# Reading the interface between a minibinder and a minor tail protein

The target is a minor tail protein, or possibly one domain of it: MAKLDTLTDDFTVYDPGKWTIDDSVGGDIDIGDGRAAINTNAGIEGVFSVGAYDLLESYAFAQFISFGFLYPGKGFGFSLNINSGGPNEDSAMFLCTESETEGEYNLICLDGAGFGAEGTPIEPVATGVTYDPAIHSWLRIRESGGTIYWETSPDTAPLEWSVMASGAHTFTSAQATVQLGGVFAPAAFTVSSFNIAPTPPIPANAGNFFAFF

The starting minibinder has 93 residues: MRRYGVEPEFIRMIQRRFENKGKLYIVNGMLVYFDDDTAEIDVEIKETVIEGGLPKRVFLEMETIEFKTDDLDEAIDRFYEAVDELVEKYKNL

Predicted starting complex, target first:
Amino acid sequence: MAKLDTLTDDFTVYDPGKWTIDDSVGGDIDIGDGRAAINTNAGIEGVFSVGAYDLLESYAFAQFISFGFLYPGKGFGFSLNINSGGPNEDSAMFLCTESETEGEYNLICLDGAGFGAEGTPIEPVATGVTYDPAIHSWLRIRESGGTIYWETSPDTAPLEWSVMASGAHTFTSAQATVQLGGVFAPAAFTVSSFNIAPTPPIPANAGNFFAFF
Amino acid sequence: MRRYGVEPEFIRMIQRRFENKGKLYIVNGMLVYFDDDTAEIDVEIKETVIEGGLPKRVFLEMETIEFKTDDLDEAIDRFYEAVDELVEKYKNL
């Protein structure tokens, strides 16, 4: 099973070997021209990885660009769906929803539940923060050493990841599928540069590189 | 329905996959429990069909359930009950 970080896509063209589009509840989703343009209407609609990938010691990230508003109520999600259909089913998710203040949005980190929650919540790993697209331009979900990290970065080259939340896990194997979409709500956003970091600018006088080491 | 003046205190999402009579189904559910003791449950079911060698989702039905309770465990129990009821409906077709 390939590592999750090997799933890369600049979204120049739609690759049906990498992604399934679900706009079956009235959404309008298009992949191409350097982005996944995701307009959802209801239910769970979005872009889903065709394959499952090994999350352990790996990551997924992308740039999220809102196009004018996040629909109030419930918004969009970036989810890794882990061990789906098995006894250790779980998810690790960014969810962006409208806050109690109209026109403001919360970015929330969730460790979603499968069966076996014994009447206690599977912990949301952070209370929400006010979503700010200048600060939270890039979102990453990463696993390392038995811990899942939810991370954000402004749009910089190189990216400057800050840990927003983390949570321990007990998975001995972690098969993850990727979900980018609306969560029981209309949502409108674009995703670009899946697992492709921006390249720092090359200085104009750096034609010969001698000091890299 | 949009909610202003309240915050989510608890969110749970779930997915179930199953097969019946050669058809592949997926059930998605979401529970949001708010700080005013409102619980909102959304559940949906879709079928996966193969068109042109590629999977395609076909929407079947969706239900939203809203109620007040001061007992989060009650909200969680009703959430799984709604998911299981939808699974059983399509498993027994």

The site is a face of β-strands rimmed by loops. Target Ile44, Met93, Leu110, Val183 and Phe184 supply hydrophobic surface, with Asn81 and Gln179 as polar neighbours and charges at Asp22, Lys74, Glu89 and Glu100. The binder meets it mainly with four strands and an N-terminal loop. All structures and binding effects here are computed predictions, not measurements.

Each step mutates the template, meaning the best design so far.

## 1. Q15E, N28E, G29Y

With Q15E, N28E and G29Y applied, predicted binding is sharply reduced. In the template, Asn28 on strand 2 rests against target Ile44, while Gln15 and Gly29 only graze target Ser84 and Phe184, respectively. The variant cannot be placed reliably. Added charge or bulk near hydrophobic surface may be responsible, but the mutations cannot be separated.

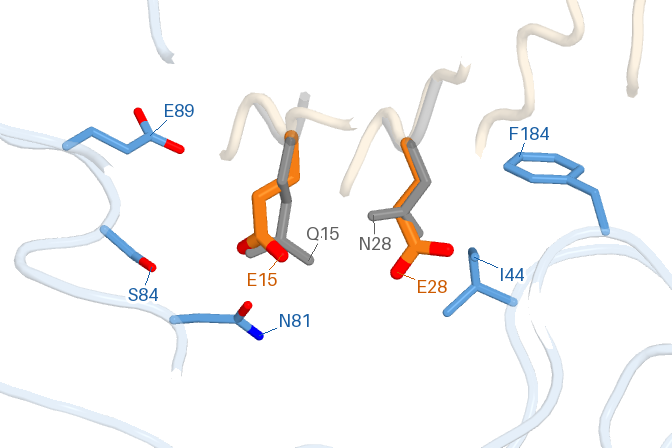
Q15E and N28E overlaid on the template pose near target Ile44, Ser84 and Phe184, with old side chains gray, new ones orange and target residues blue. The close-ups each come from a single predicted structure, whose polar contacts are dashed; only those that persist from model to model count as bonds in the text.

## 2. Q15G, E44D, D73E

Q15G, E44D and D73E raise the prospect of a large loss in computed affinity, and no dependable pose emerges. Binder Glu44, on strand 3, normally lies against target Gly43, Ile44 and Phe184 and hydrogen-bonds to the Ile44 backbone. Aspartate may be too short to do the same. Binder Gln15 and Asp73 hardly meet the target, though a glycine could also loosen strand 1.

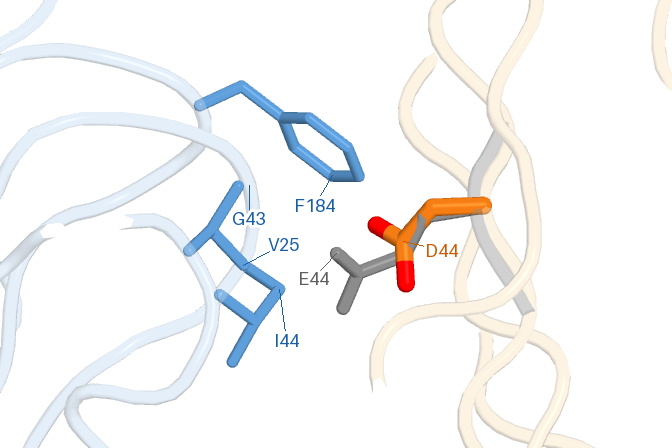
E44D overlaid on the template pose, beside target Gly43, Ile44 and Phe184.

## 3. E44P

Predicted affinity for E44P is severely compromised. This mutation alone leaves the binder without a convincing pose. Proline cannot reproduce the glutamate's hydrogen bond to the target Ile44 backbone, and it probably distorts strand 3 as well.

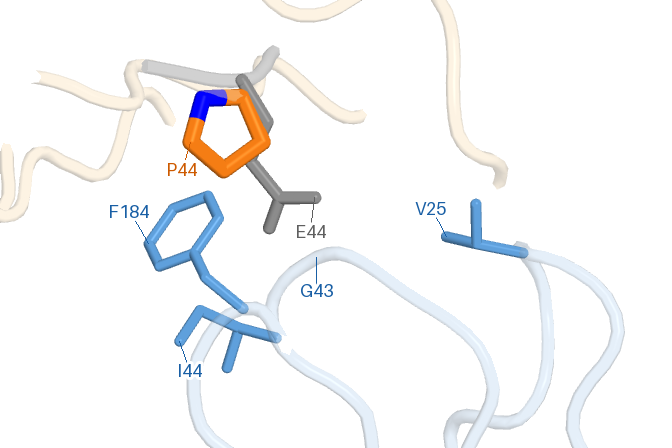
E44P superimposed on the template pose, with target Gly43, Ile44 and Phe184.

## 4. E7H, K46H, Y80T

In the presence of E7H, K46H and Y80T, modelled binding appears greatly diminished. Binder Lys46 forms a salt bridge with target Asp22 and hydrogen-bonds to target Ser24 and the Ile44 backbone; histidine manages only a hydrogen bond to Asp22. Binder position 7 loses its hold on target Glu100, while helix position 80 has no steady contact either way. Losing the lysine's reach and charge is a plausible cause, though it is not isolated.

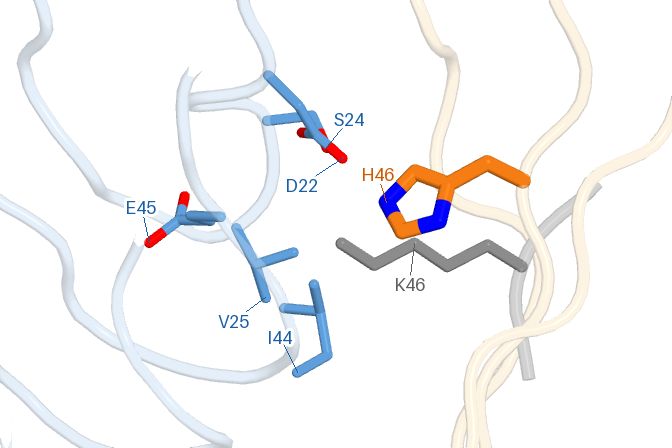
K46H among target Asp22, Ser24 and Ile44.

## 5. G29P, E40F, L54Q

When it comes to G29P, E40F and L54Q, predicted binding gets much worse. The template's Glu40 pairs with target Lys74, its Leu54 leans on target Pro16, and its Gly29 skims target Phe184. The variant has no trustworthy pose, so a proline within strand 2, the missing charge and the lost hydrophobic side chain all remain suspects.

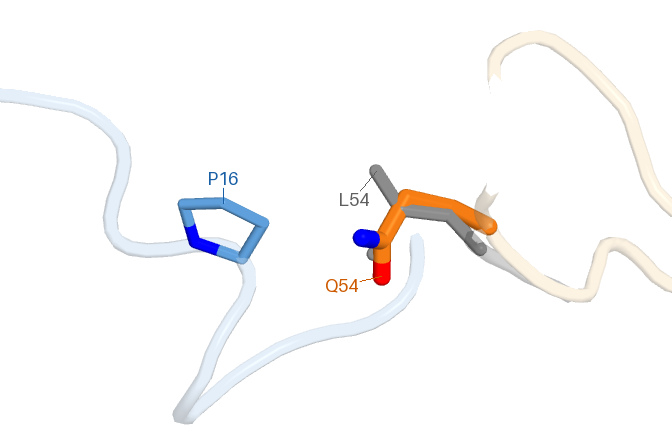
L54Q overlaid on the template pose, next to target Pro16.

## 6. G5K, M13Y, M30L

With G5K, M13Y and M30L applied, binding is predicted to be enhanced, and this becomes the template. On strand 1, Tyr13 keeps the methionine's contacts with target Met93 and Val183, reaches Ile44, and adds a hydrogen bond to Gln179 and a backbone pairing with Gly112. A ring with a polar tip seems well suited to this mixed surface. Binder Leu30 retains the contacts with target Lys74, Val183 and Phe184, and binder Lys5 makes no lasting contact. Tyrosine shows the clearest change, but the credit belongs to the set.

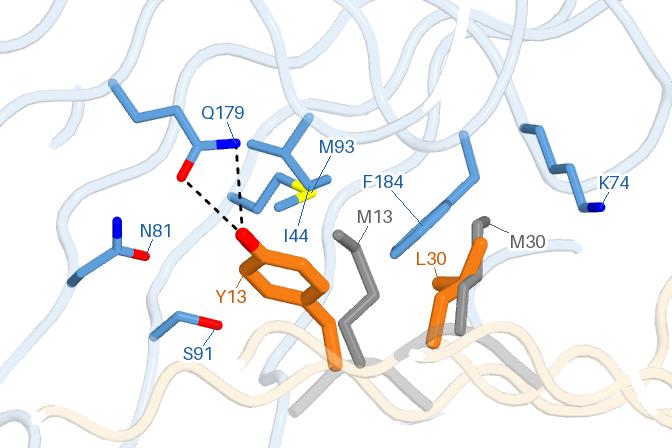
M13Y and M30L with target Ile44, Lys74, Met93, Gln179 and Phe184.

## 7. R16E, E44A, K46E

R16E, E44A and K46E are flagged for a large predicted affinity loss. In the template, Arg16 and Lys46 form salt bridges with target Glu89 and Asp22, respectively. Reversing their charges would set acid against acid, while alanine strips away most of binder Glu44's side chain. Any of these could explain why no reliable pose is found.

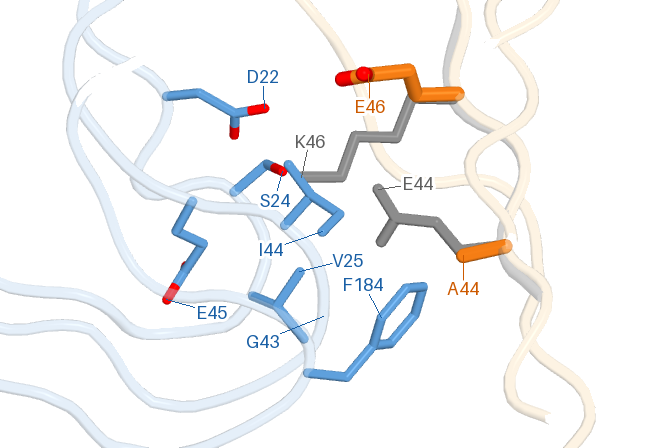
K46E and E44A overlaid on the template pose, near target Asp22, Ser24, Ile44 and Phe184.

## 8. M1L, R2E, Q15N

Computed affinity for M1L, R2E and Q15N is badly compromised. The template's Met1 pairs through its backbone with target Glu102, its Arg2 forms a salt bridge with target Glu100, and its Gln15 touches target Asn81. The variant's placement is uncertain, but repulsion between the new Glu2 and that acidic target loop is a reasonable guess.

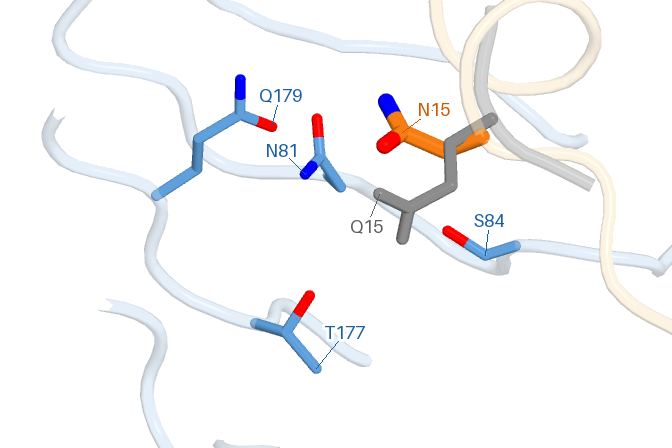
Q15N superimposed on the template pose, near target Asn81 and Ser84.

## 9. E44I

In the presence of E44I, predicted binding appears far weaker. The isoleucine still touches target Ile44 but loses the hydrogen bond to its backbone, along with the Gly43 and Phe184 contacts. The pose shifts: binder Ile11 now meets target Phe184, and binder Tyr4 and Glu7 leave target Pro72 and Glu100. Hydrophobic bulk apparently cannot replace the glutamate's reach and polar end.

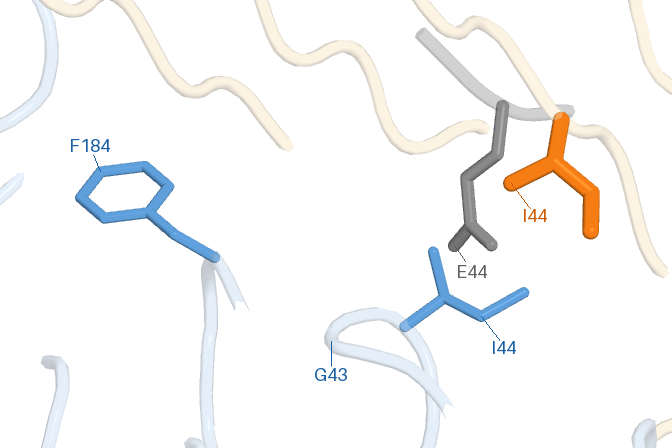
E44I against target Gly43, Ile44 and Phe184.

## 10. P8S, E44V, M62Y

As for P8S, E44V and M62Y, modelled binding gets much worse, with no credible pose. In the template, Pro8 sits against target Pro72 and Gly73, and Met62 against target Phe184. Valine probably shares isoleucine's shortcomings at binder position 44, although the other mutations may contribute.

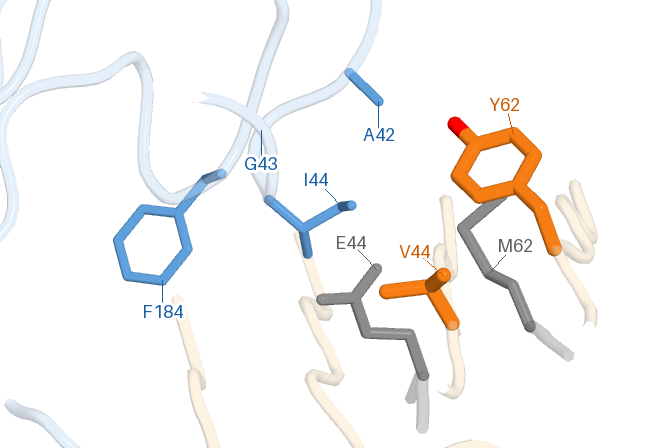
E44V and M62Y with target Ala42, Gly43, Ile44 and Phe184.

## 11. Y13V, D42E, L86I

With Y13V, D42E and L86I applied, expected binding is greatly reduced. Binder Val13 reaches only target Met93, giving up the tyrosine's wider packing and its hydrogen bonds. Binder Glu42 loses the aspartate's contacts with target Lys74 and Phe184 despite keeping the charge, and helix position 86 stays out of the interface. Either strand mutation could account for the drop.

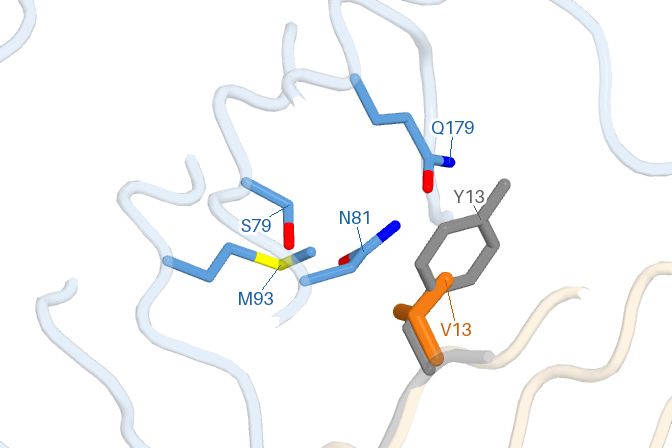
Y13V near target Met93 and Gln179, with the template laid onto the new pose.

## 12. G29V

G29V signals a predicted affinity gain and is carried into the template. Like the glycine, the valine only brushes target Phe184. Elsewhere, binder Tyr13 gains a backbone hydrogen bond to target Ser91, and binder Pro8 leaves target Gly73. The local contacts do not explain the gain; valine's preference for β-strands may steady strand 2.

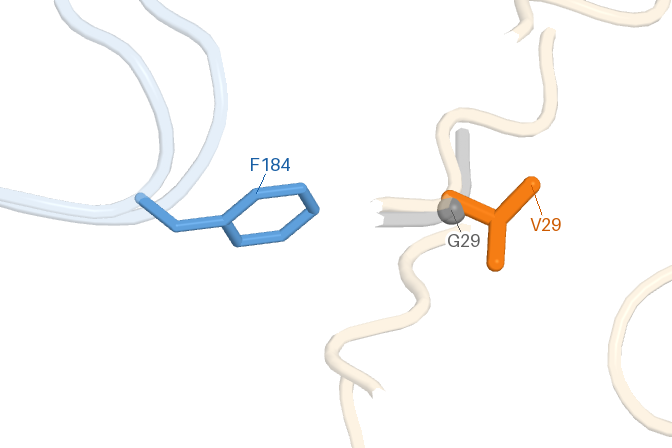
G29V beside target Phe184.

## 13. E7K

Predicted affinity for E7K is essentially unaltered, so the template stays. Binder Glu7 sits close to the like charge of target Glu100, and lysine turns that encounter into a salt bridge. The pairing looks attractive, but between loops it may be too mobile or solvated to count for much.

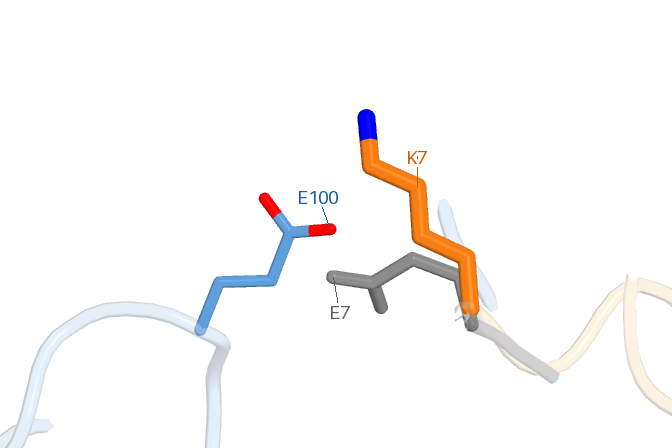
E7K facing target Glu100.

## 14. E7K, Q15N, F59N

In the presence of E7K, Q15N and F59N, computed binding appears unaffected, and none is kept. Binder Lys7 again pairs with target Glu100. Binder Asn15 trades a hydrogen bond to target Asn81 for one to Ser84, and binder Asn59 touches target Val25 as the phenylalanine did. Among other shifts, binder Arg17 gains a backbone hydrogen bond to target Ser84, while binder Arg57 loses its salt bridge with target Asp22. Gains and losses may cancel.

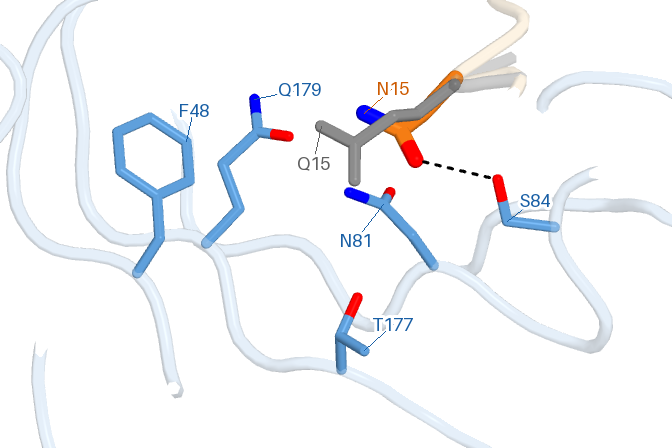
Q15N with target Asn81, Ser84 and Gln179.

## 15. Y4R

When it comes to Y4R, predicted binding stays about where it was, and the template stands. Binder Tyr4 lies against target Pro72, Ser99 and Glu100, whereas arginine finds no stable partner. The salt bridges from binder Glu40 and Asp42 to target Lys74 also disappear, suggesting that neither they nor the tyrosine's packing is essential here.

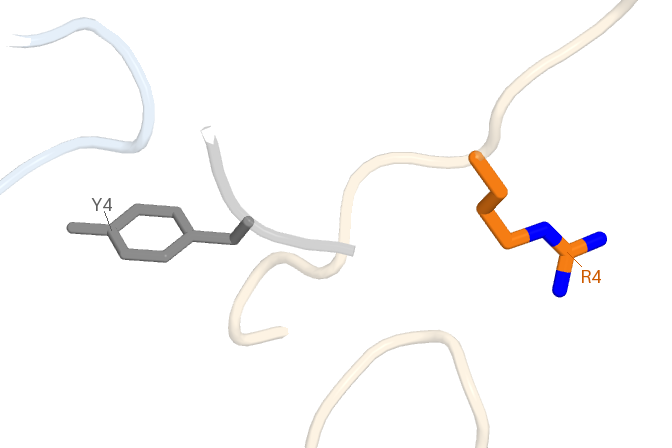
Y4R, with the template laid onto the new pose and no target residue near enough to draw.

## 16. E85K

With E85K applied, binding is predicted to be maintained, and the mutation is not adopted. Neither side chain at this helix position engages the target, which probably explains why a charge reversal is tolerated. New packing of binder Tyr13 and Pro55 against target Gln179 and Thr20 brings no evident benefit.

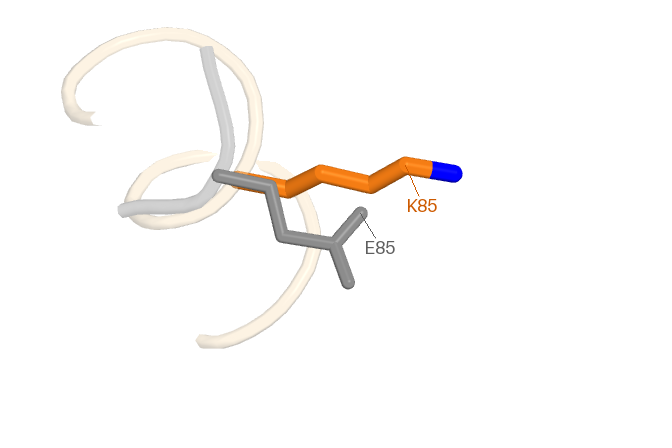
E85K, with no target residue close enough to show.

## 17. Q15N

Q15N registers as roughly neutral for predicted affinity, leaving the template unchanged. The asparagine still rests on target Asn81, but its side-chain hydrogen bond moves to Ser84. Binder Arg17 gains a backbone hydrogen bond to that serine, while binder Tyr13 loses its own to target Ser91. This tolerance points toward the N-terminal mutations as the trouble in step 8, although the template there was different.

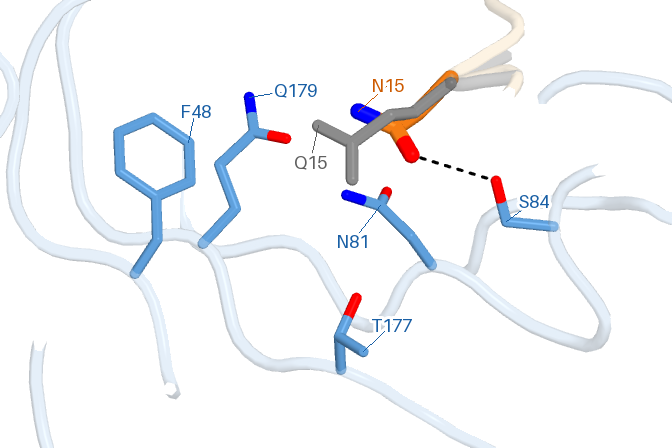
Q15N alongside target Asn81, Ser84 and Thr177.

## 18. Y4K

Modelled affinity for Y4K is about unaltered, so it is not retained. Lysine gives up the ring's packing and only grazes target Glu100, while binder Phe10 picks up target Pro121. As with arginine, the result suggests that this loop position does not need an aromatic residue.

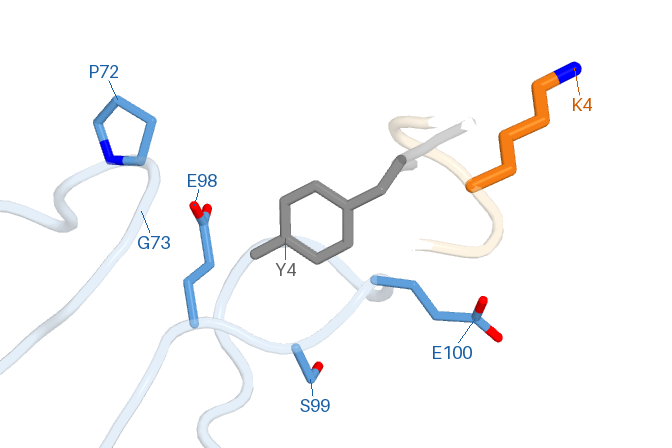
Y4K near target Pro72, Ser99 and Glu100.

## The final design and what the target wants

The best design is the template from step 12, carrying G5K, M13Y, G29V and M30L. It is predicted to bind far better than the start, with a confidently modelled interface.

Its sequence is: MRRYKVEPEFIRYIQRRFENKGKLYIVNVLLVYFDDDTAEIDVEIKETVIEGGLPKRVFLEMETIEFKTDDLDEAIDRFYEAVDELVEKYKNL

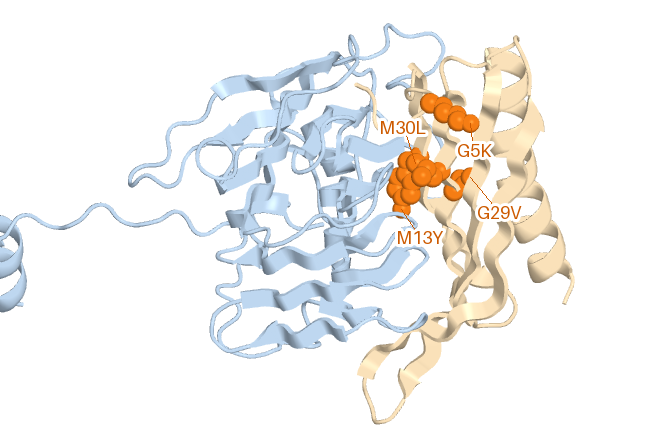
The final complex, with the target pale blue, the binder pale orange and the side chains that differ from the start as orange spheres.

The predictions most clearly favor glutamate at binder position 44, long enough to lie along target Gly43, Ile44 and Phe184 and able to hydrogen-bond to the Ile44 backbone. Proline and isoleucine each cost heavily alone, as does every combination containing aspartate, alanine or valine there. They also favor valine over glycine at binder position 29, perhaps for strand stability.

On the weaker evidence of grouped mutations, they favor a binder with Tyr13 spanning target Met93 and Gln179, a hydrophobic residue such as Leu30 against target Val183 and Phe184, and positive side chains at positions 2, 16 and 46 facing target Glu100, Glu89 and Asp22. Acids at those positions and prolines in the contacting strands appear best avoided. Binder positions 4, 7, 15, 59 and 85 allow some latitude, and an extra salt bridge from position 7 brings no predicted gain.